# Fitting an antibody to a DUF5615 protein

How does an antibody grip a surface where charged side chains lie among aromatic and aliphatic ones? Covering the greasy groups sheds water favorably, but burying a charge without a partner is costly. That was the problem posed by our target, an archaeal DUF5615 domain-containing protein. Every structure and binding effect here came from computation, not experiment.

The target sequence: MLKLLADENIPKRLVRLLHERGVNVIRLQDLRARGISDREVIKIANRLGRVILTRDQDFTMPNLLSLVEFGVIYISYQPSKEEILDIADRIATLTKEYEPKPSLLVIVTRDYTEIYG

The starting antibody Fv: VH: QVQLVQSGAEVQKPGASVKVSCKASGYTFTDLLINWVRQATGQGLEWMGWMNPKSGRAGYAQKFQGRVTLTRNTSISTAYMELTSLRSEDTAVYYCATNPHRRFITSFRFDYWGQGTLVTVSS VL: DIQLTQSPSSLSASVGDSVTITCRASQGFYKGLAWYQQRPGKVPEVLIYAADRLASGVPSRFSGSGSGTDFTLTISSLQPEDVATYYCQKNEGGTLTFGQGTRLEIK

Co-folded model of the target and the binder:
Amino acid sequence: MLKLLADENIPKRLVRLLHERGVNVIRLQDLRARGISDREVIKIANRLGRVILTRDQDFTMPNLLSLVEFGVIYISYQPSKEEILDIADRIATLTKEYEPKPSLLVIVTRDYTEIYG
Amino acid sequence: QVQLVQSGAEVQKPGASVKVSCKASGYTFTDLLINWVRQATGQGLEWMGWMNPKSGRAGYAQKFQGRVTLTRNTSISTAYMELTSLRSEDTAVYYCATNPHRRFITSFRFDYWGQGTLVTVSS
Amino acid sequence: DIQLTQSPSSLSASVGDSVTITCRASQGFYKGLAWYQQRPGKVPEVLIYAADRLASGVPSRFSGSGSGTDFTLTISSLQPEDVATYYCQKNEGGTLTFGQGTRLEIK
Repeated sequence: MLKLLADENIPKRLVRLLHERGVNVIRLQDLRARGISDREVIKIANRLGRVILTRDQDFTMPNLLSLVEFGVIYISYQPSKEEILDIADRIATLTKEYEPKPSLLVIVTRDYTEIYG
Repeated sequence: QVQLVQSGAEVQKPGASVKVSCKASGYTFTDLLINWVRQATGQGLEWMGWMNPKSGRAGYAQKFQGRVTLTRNTSISTAYMELTSLRSEDTAVYYCATNPHRRFITSFRFDYWGQGTLVTVSS
Repeated sequence: DIQLTQSPSSLSASVGDSVTITCRASQGFYKGLAWYQQRPGKVPEVLIYAADRLASGVPSRFSGSGSGTDFTLTISSLQPEDVATYYCQKNEGGTLTFGQGTRLEIK
């Protein structure tokens, strides 16, 4: 079961909906980690055993992804309010069916999901 | 259990169109993409496109862009593939395919296939 | 479009052999690659997805590896029921391509 660390670019409503669906998710900003680099986010996620939930494409690039021990879930578009419910259901199901893995990469698009690693 | 049942064989002349249906059962139809793949006799597999039954959006292989249209009727859990301006090289078995009903393993892993529909294009 | 070229195009091997089929892409991608088995007269069945993950119910003698442009399917301890054509499929980025196939025969 995946545990998540939500990056600052994840809507607060999505985090709330994930909690309602039983997902273990915490927000980066709730850890008093302000103005930190992507590499520092990765260090935190690795130390906490958490998958990075983000809308920042940089985490999918080889130089950063290779440093990630538990995985990345990347939402590749700006969801509407209606679409946030669908994304919450999709991510909640994924966290229950997958185990963390070094450089696991999930890409969530409007129409489909890609899963690598 | 997931099942995809396709319409029967078709014989068409060059220049005509064909529309193949694919009726889904055993899962919530709008939860999974429907993909279309064809295979000419003794040849390899050729992907044609995906269609999202919830939205009706589709993506197409470049080779088929402009000739294929993928649609659905959600009230009867049925997907459709229409191919226009048929040529003899379009003679093939056409398959619909979908991923596991656990939709988040991957959307493009084709665990379930329809039985296939032979379309013959002959003059 | 990315082109996938499988090698060899066909092969013949004995029961118990270990065989390797390769899939080379014209352009690199991450690990969005699947392997399918199509037995004579049957619809294709997925063996491997995400380059190296075994599909449910598939025997452990099948394994996959690779990333970028070079991907490999390995069948250890070949069995008579493994007579089939094998296809790689790139499925990354919303467009899909199949390799041309590799026909496997048992001696």

Numbering runs sequentially along each chain. Antibody residues are marked heavy or light, and all others belong to the target. Each design was built on and compared with the current lead, initially the starting antibody.

## Heavy R57G and heavy R103F

Heavy Arg57, in CDR-H2, lay against Arg110 and formed a salt bridge with Asp111, while heavy Arg103 had no stable partner. These mutations lowered predicted affinity. Heavy Phe103 rested on Arg90 and Thr93, but the glycine reached nothing. The lost salt bridge probably outweighed any relief from separating neighboring positive charges.

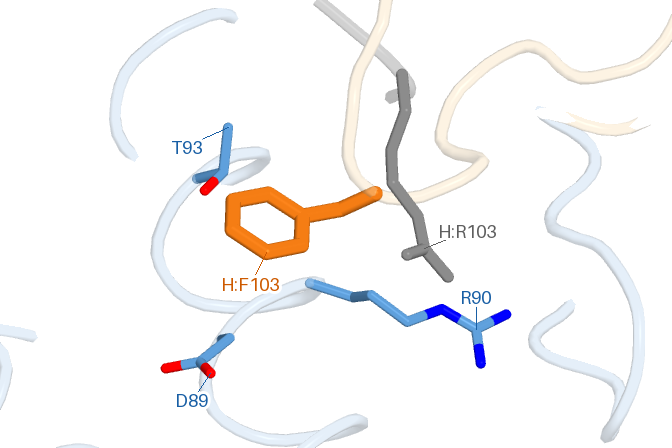
Heavy R103F near Asp89, Arg90 and Thr93, with the old side chain gray, the new one orange and target residues blue. In every panel, a dashed line is a polar contact in that particular model; the text goes by what most predictions agree on, which may be fewer bonds.

## Light Y30D and light G32N

Light Tyr30, in CDR-L1, contacted Leu65, Leu105 and Tyr116 and hydrogen-bonded to the Ser103 backbone. Light Gly32 grazed Tyr116. The computed change in binding was a decrease. Light Asp30 kept only Tyr116, light Asn32 bonded to the Ile115 backbone, and the antibody shifted, losing contacts with Tyr112. A small carboxylate was probably a poor cover for leucines.

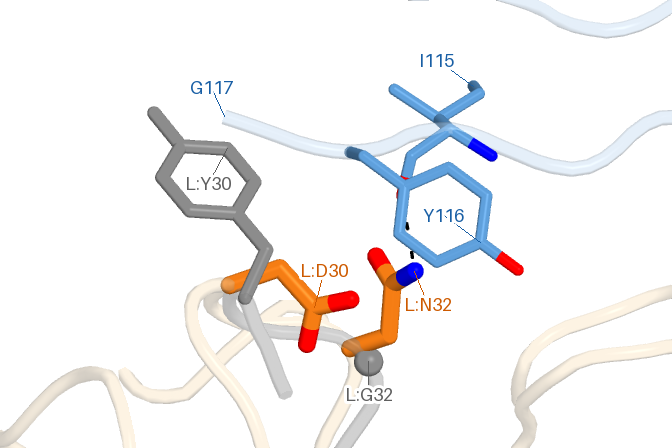
Light Y30D and G32N with Ile115, Tyr116 and Gly117.

## Light K31Q and light N91F

Light Lys31 brushed Tyr116, and light Asn91, in CDR-L3, brushed Glu114 and Tyr116. With these mutations, the complex was expected to form about as readily. Light Gln31 met Gly117, while light Phe91 lay against Tyr112 and Glu114 and bonded through its backbone to Tyr116. Hydrogen bonds lost at light Tyr30 and light Gly94 may have offset those gains.

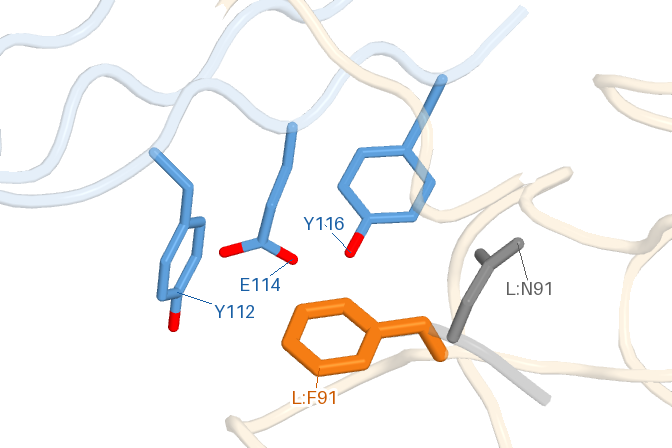
Light N91F with Tyr112, Glu114 and Tyr116.

## Heavy S107F and light R53M

Heavy Ser107, in CDR-H3, shared a backbone hydrogen bond with Thr113, and light Arg53 sat near the similarly charged Lys101. The pair left predicted affinity essentially unchanged. The phenylalanine only skimmed Tyr98, the methionine found no partner, and light Tyr30 left its leucines. Perhaps reduced repulsion balanced the losses.

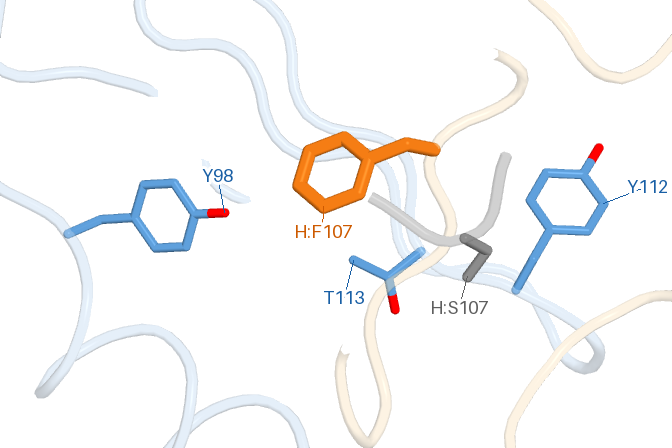
Heavy S107F with Tyr98, Tyr112 and Thr113.

## Heavy R57Y and light E92N

Here heavy Arg57, the partner of Asp111, changed alongside light Glu92, which leaned on Tyr116. Modelled binding fell sharply. No reliable pose emerged, so new contacts could not be read. Tyrosine cannot form a salt bridge, but either mutation could have been responsible.

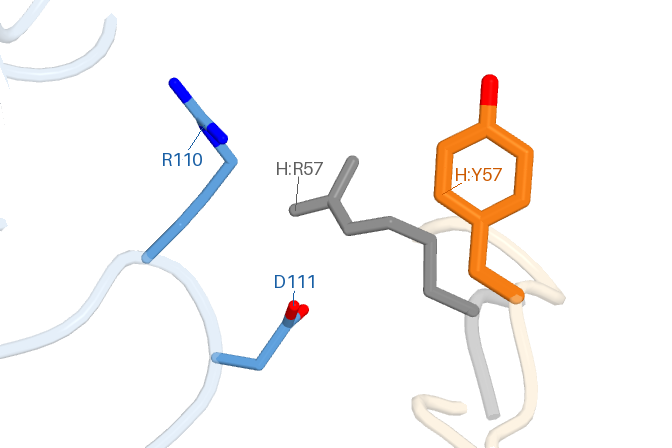
Heavy R57Y laid onto the earlier pose, with Arg110 and Asp111.

## Light R53F and light E92P

These mutations replaced light Arg53, near Lys101, and light Glu92, against Tyr116. The complex was predicted to form far less readily, and its geometry was uncertain. Proline restricts the backbone and might have distorted CDR-L3. Both designs altering light Glu92 fared badly, although neither isolated it.

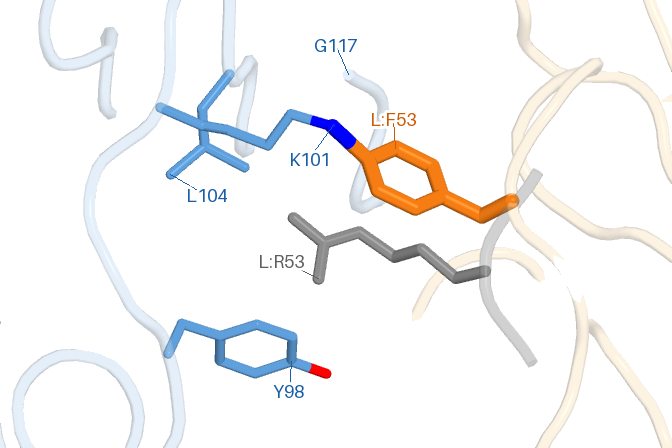
Light R53F with Tyr98, Lys101, Leu104 and Gly117.

## Light Y30G and light K31Y

This design removed the light Tyr30 ring from Leu65, Leu105 and Tyr116, and put a tyrosine next door, where light Lys31 had skimmed Tyr116. Predicted affinity dropped. The glycine made no lasting contact, and light Tyr31 reached Tyr116 and Gly117 but neither leucine. Apparently the ring's placement mattered.

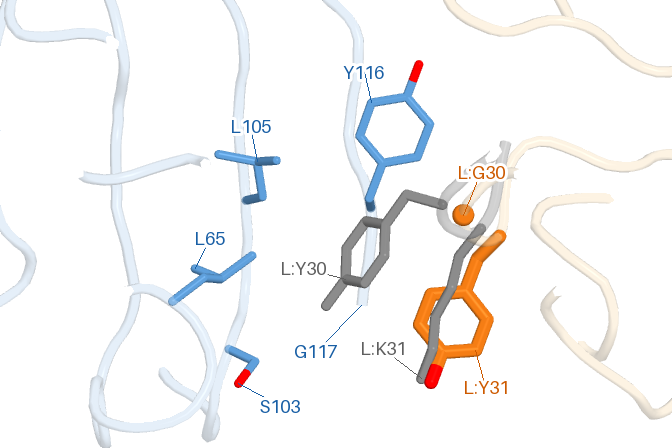
Light Y30G and K31Y with Leu65, Ser103, Leu105, Tyr116 and Gly117.

## Heavy F104H and light R53K

Heavy Phe104 rested on Arg90 and the helical Thr93 and Leu94, while light Arg53 neighbored Lys101. Computed binding showed no clear change. The histidine kept Thr93 and Leu94 and traded Arg90 for a hydrogen bond to Glu97, plausibly an even exchange. The lysine just grazed Gly117.

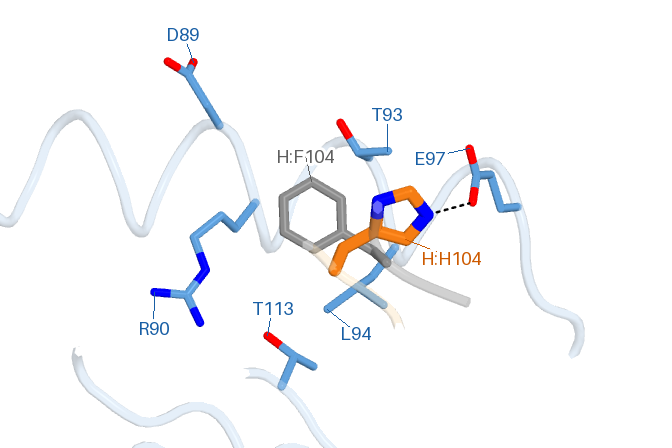
Heavy F104H with Asp89, Arg90, Thr93, Leu94, Glu97 and Thr113.

## Light Y30M and light G94I

Light Tyr30 covered its hydrophobic patch, and light Gly94 bonded through its backbone to Tyr112. With both replaced, the complex was expected to form much less readily, and no trustworthy pose was found. Methionine lacks tyrosine's ring and hydroxyl, and branched isoleucine might have crowded a close backbone approach.

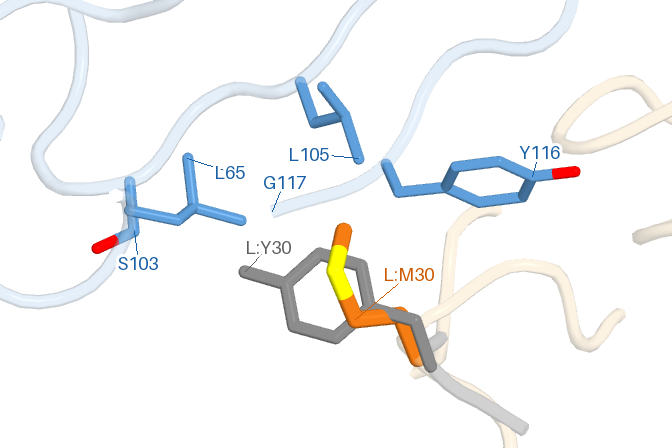
Light Y30M laid onto the earlier pose, with Leu65, Ser103, Leu105, Tyr116 and Gly117.

## Heavy F108T and light Y49F

Heavy Phe108 lay against Tyr112, whereas light Tyr49, in the framework, had no steady partner. The mutations reduced predicted affinity. Neither new residue engaged the target, and light Tyr30 lost Ser103 and Leu105. Threonine was probably too short to replace the aromatic contact.

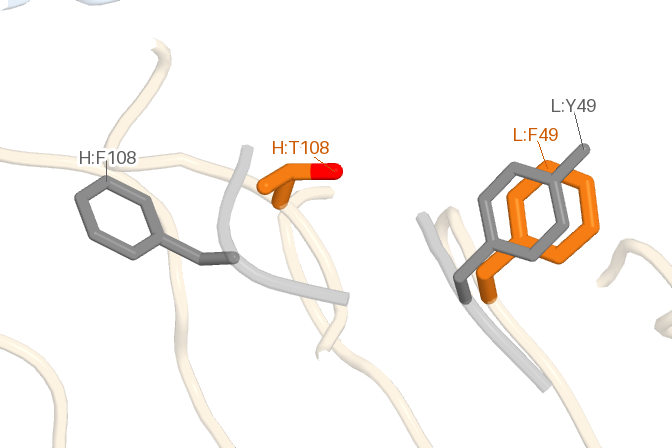
Heavy F108T and light Y49F, with no target residue near enough to draw.

## Light K31N and light N91H

Light Lys31 and light Asn91 both touched Tyr116 faintly, the latter also brushing Glu114. The modelled change in binding was an increase, and this design became the current lead.

Light His91 settled against Tyr116, while light Asn31 only skimmed Tyr116 and Gly117. Light Gly94 gained a backbone bond to Glu114. Light Tyr30 switched its hydrogen bond to the Thr60 backbone and left Leu65, and light Glu92 left Tyr116. A compact, polar ring may have suited this partly acidic strand, though the credit belonged to the pair.

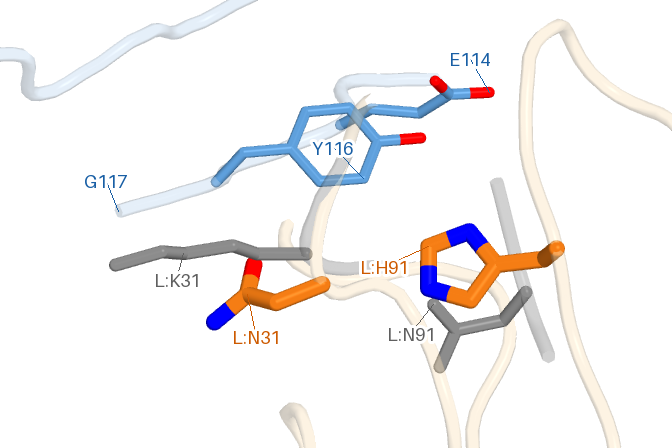
Light N91H and K31N with Glu114, Tyr116 and Gly117.

## Heavy R103G and heavy I105H

In the current lead, heavy Arg103 grazed Asp89 and Arg90, and heavy Ile105 contacted Thr93, Leu94 and Tyr98. After these mutations, the complex was predicted to form more readily, so all four changes were carried forward.

Heavy Gly103 touched nothing, but heavy His105 spanned Leu94, Tyr98, Thr113 and Ile115, linking helix to strand. Light His91 also gained a hydrogen bond to Glu114. Glycine may have let CDR-H3 settle, or the histidine may have fitted better; their effects were not separated.

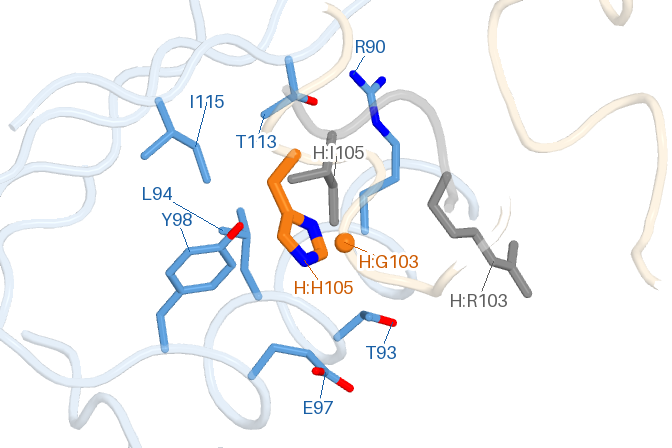
Heavy I105H and R103G with Arg90, Thr93, Leu94, Glu97, Tyr98, Thr113 and Ile115.

## Heavy H105E and light A50N

Heavy His105 lay between helix and strand, and light Ala50 brushed Ile115 and Gly117. These mutations kept predicted affinity about level. The glutamate only grazed Tyr98 and Ile115, and the asparagine grazed Ile115. Light Asn31 bonded to the Gly117 backbone, but light Asp52 lost its salt bridge to Lys101. The contacts did not explain why so much loss was tolerated.

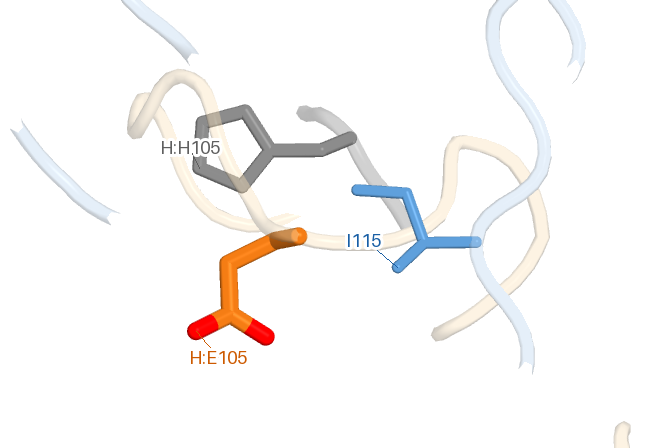
Heavy H105E with Ile115.

## Heavy K54I and light Y30H

Heavy Lys54 formed a salt bridge with Asp86, while light Tyr30 contacted Leu105 and Tyr116 and bonded to Thr60. Computed binding decreased. The isoleucine found no partner, and light His30 kept the packing without the hydrogen bond. Either lost polar link could have accounted for the decline.

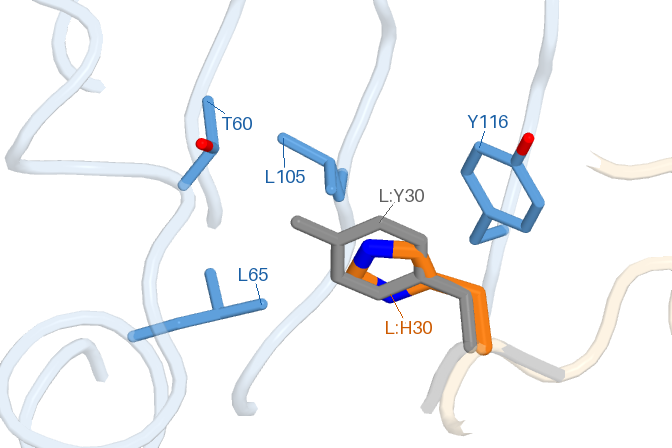
Light Y30H with Thr60, Leu65, Leu105 and Tyr116.

## Heavy H105F and light R53T

Heavy His105 still touched Leu94, Tyr98, Thr113 and Ile115, and light Arg53 remained near Lys101. With these mutations, the complex was expected to form about as readily. The phenylalanine met Arg90 and Thr113, and the threonine met nothing. Heavy Ser107 lost its bonding to Thr113, while light Asn31 bonded to Gly117. Histidine thus seemed dispensable at heavy 105.

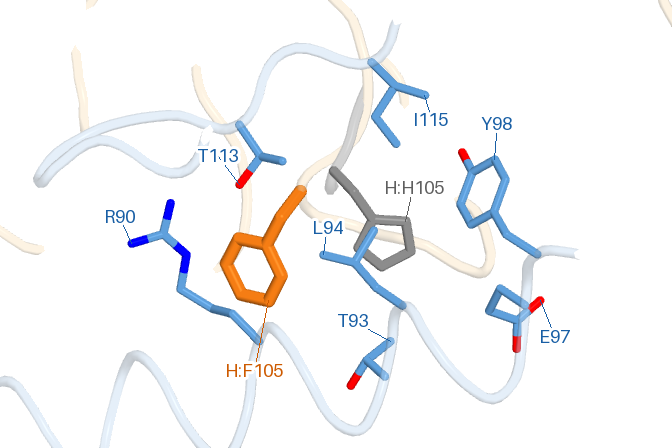
Heavy H105F with Arg90, Thr93, Leu94, Glu97, Tyr98, Thr113 and Ile115.

## What this target wants from a binder

The best design carried heavy R103G and I105H with light K31N and N91H. Its predicted binding was far better than the starting antibody's, with moderate confidence in the interface.

The final sequence: VH: QVQLVQSGAEVQKPGASVKVSCKASGYTFTDLLINWVRQATGQGLEWMGWMNPKSGRAGYAQKFQGRVTLTRNTSISTAYMELTSLRSEDTAVYYCATNPHRGFHTSFRFDYWGQGTLVTVSS VL: DIQLTQSPSSLSASVGDSVTITCRASQGFYNGLAWYQQRPGKVPEVLIYAADRLASGVPSRFSGSGSGTDFTLTISSLQPEDVATYYCQKHEGGTLTFGQGTRLEIK

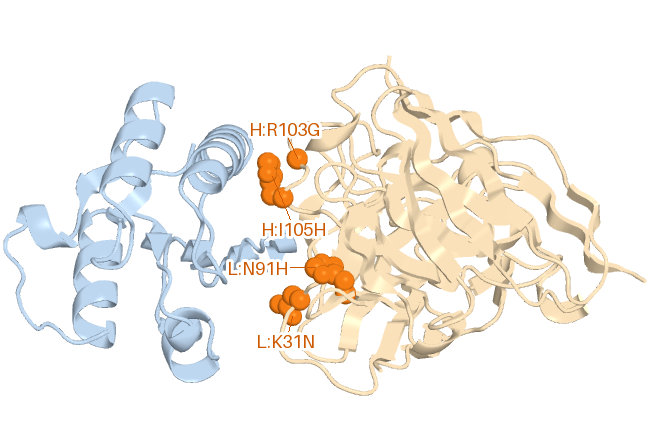
The final complex, with the target pale blue, the antibody pale orange and mutated side chains as orange spheres.

The predictions favored an interface centered on the stretch from Asp111 to Tyr116. Heavy Asn52, Ser55 and Arg57 gave Asp111 polar and positive partners, and heavy Lys54 paired with Asp86. Heavy Leu33, Trp50 and Phe108 supplied hydrophobic bulk around Tyr112. Light His91 offered a polar ring to Glu114 and Tyr116, while light Gly93 and Gly94 bonded through their backbones. Light Tyr30 provided both a ring for Leu105 and Tyr116 and a hydrogen bond to Thr60.

Heavy 105 accepted varied side chains, and easing the charge repulsion at light 53 brought no clear gain. Because mutations came in pairs, single-residue lessons remained inferences. Still, the predictions argued against removing the positive charges at heavy 54 and 57, replacing light Tyr30, shrinking heavy Phe108, or disturbing light Glu92 and Gly94.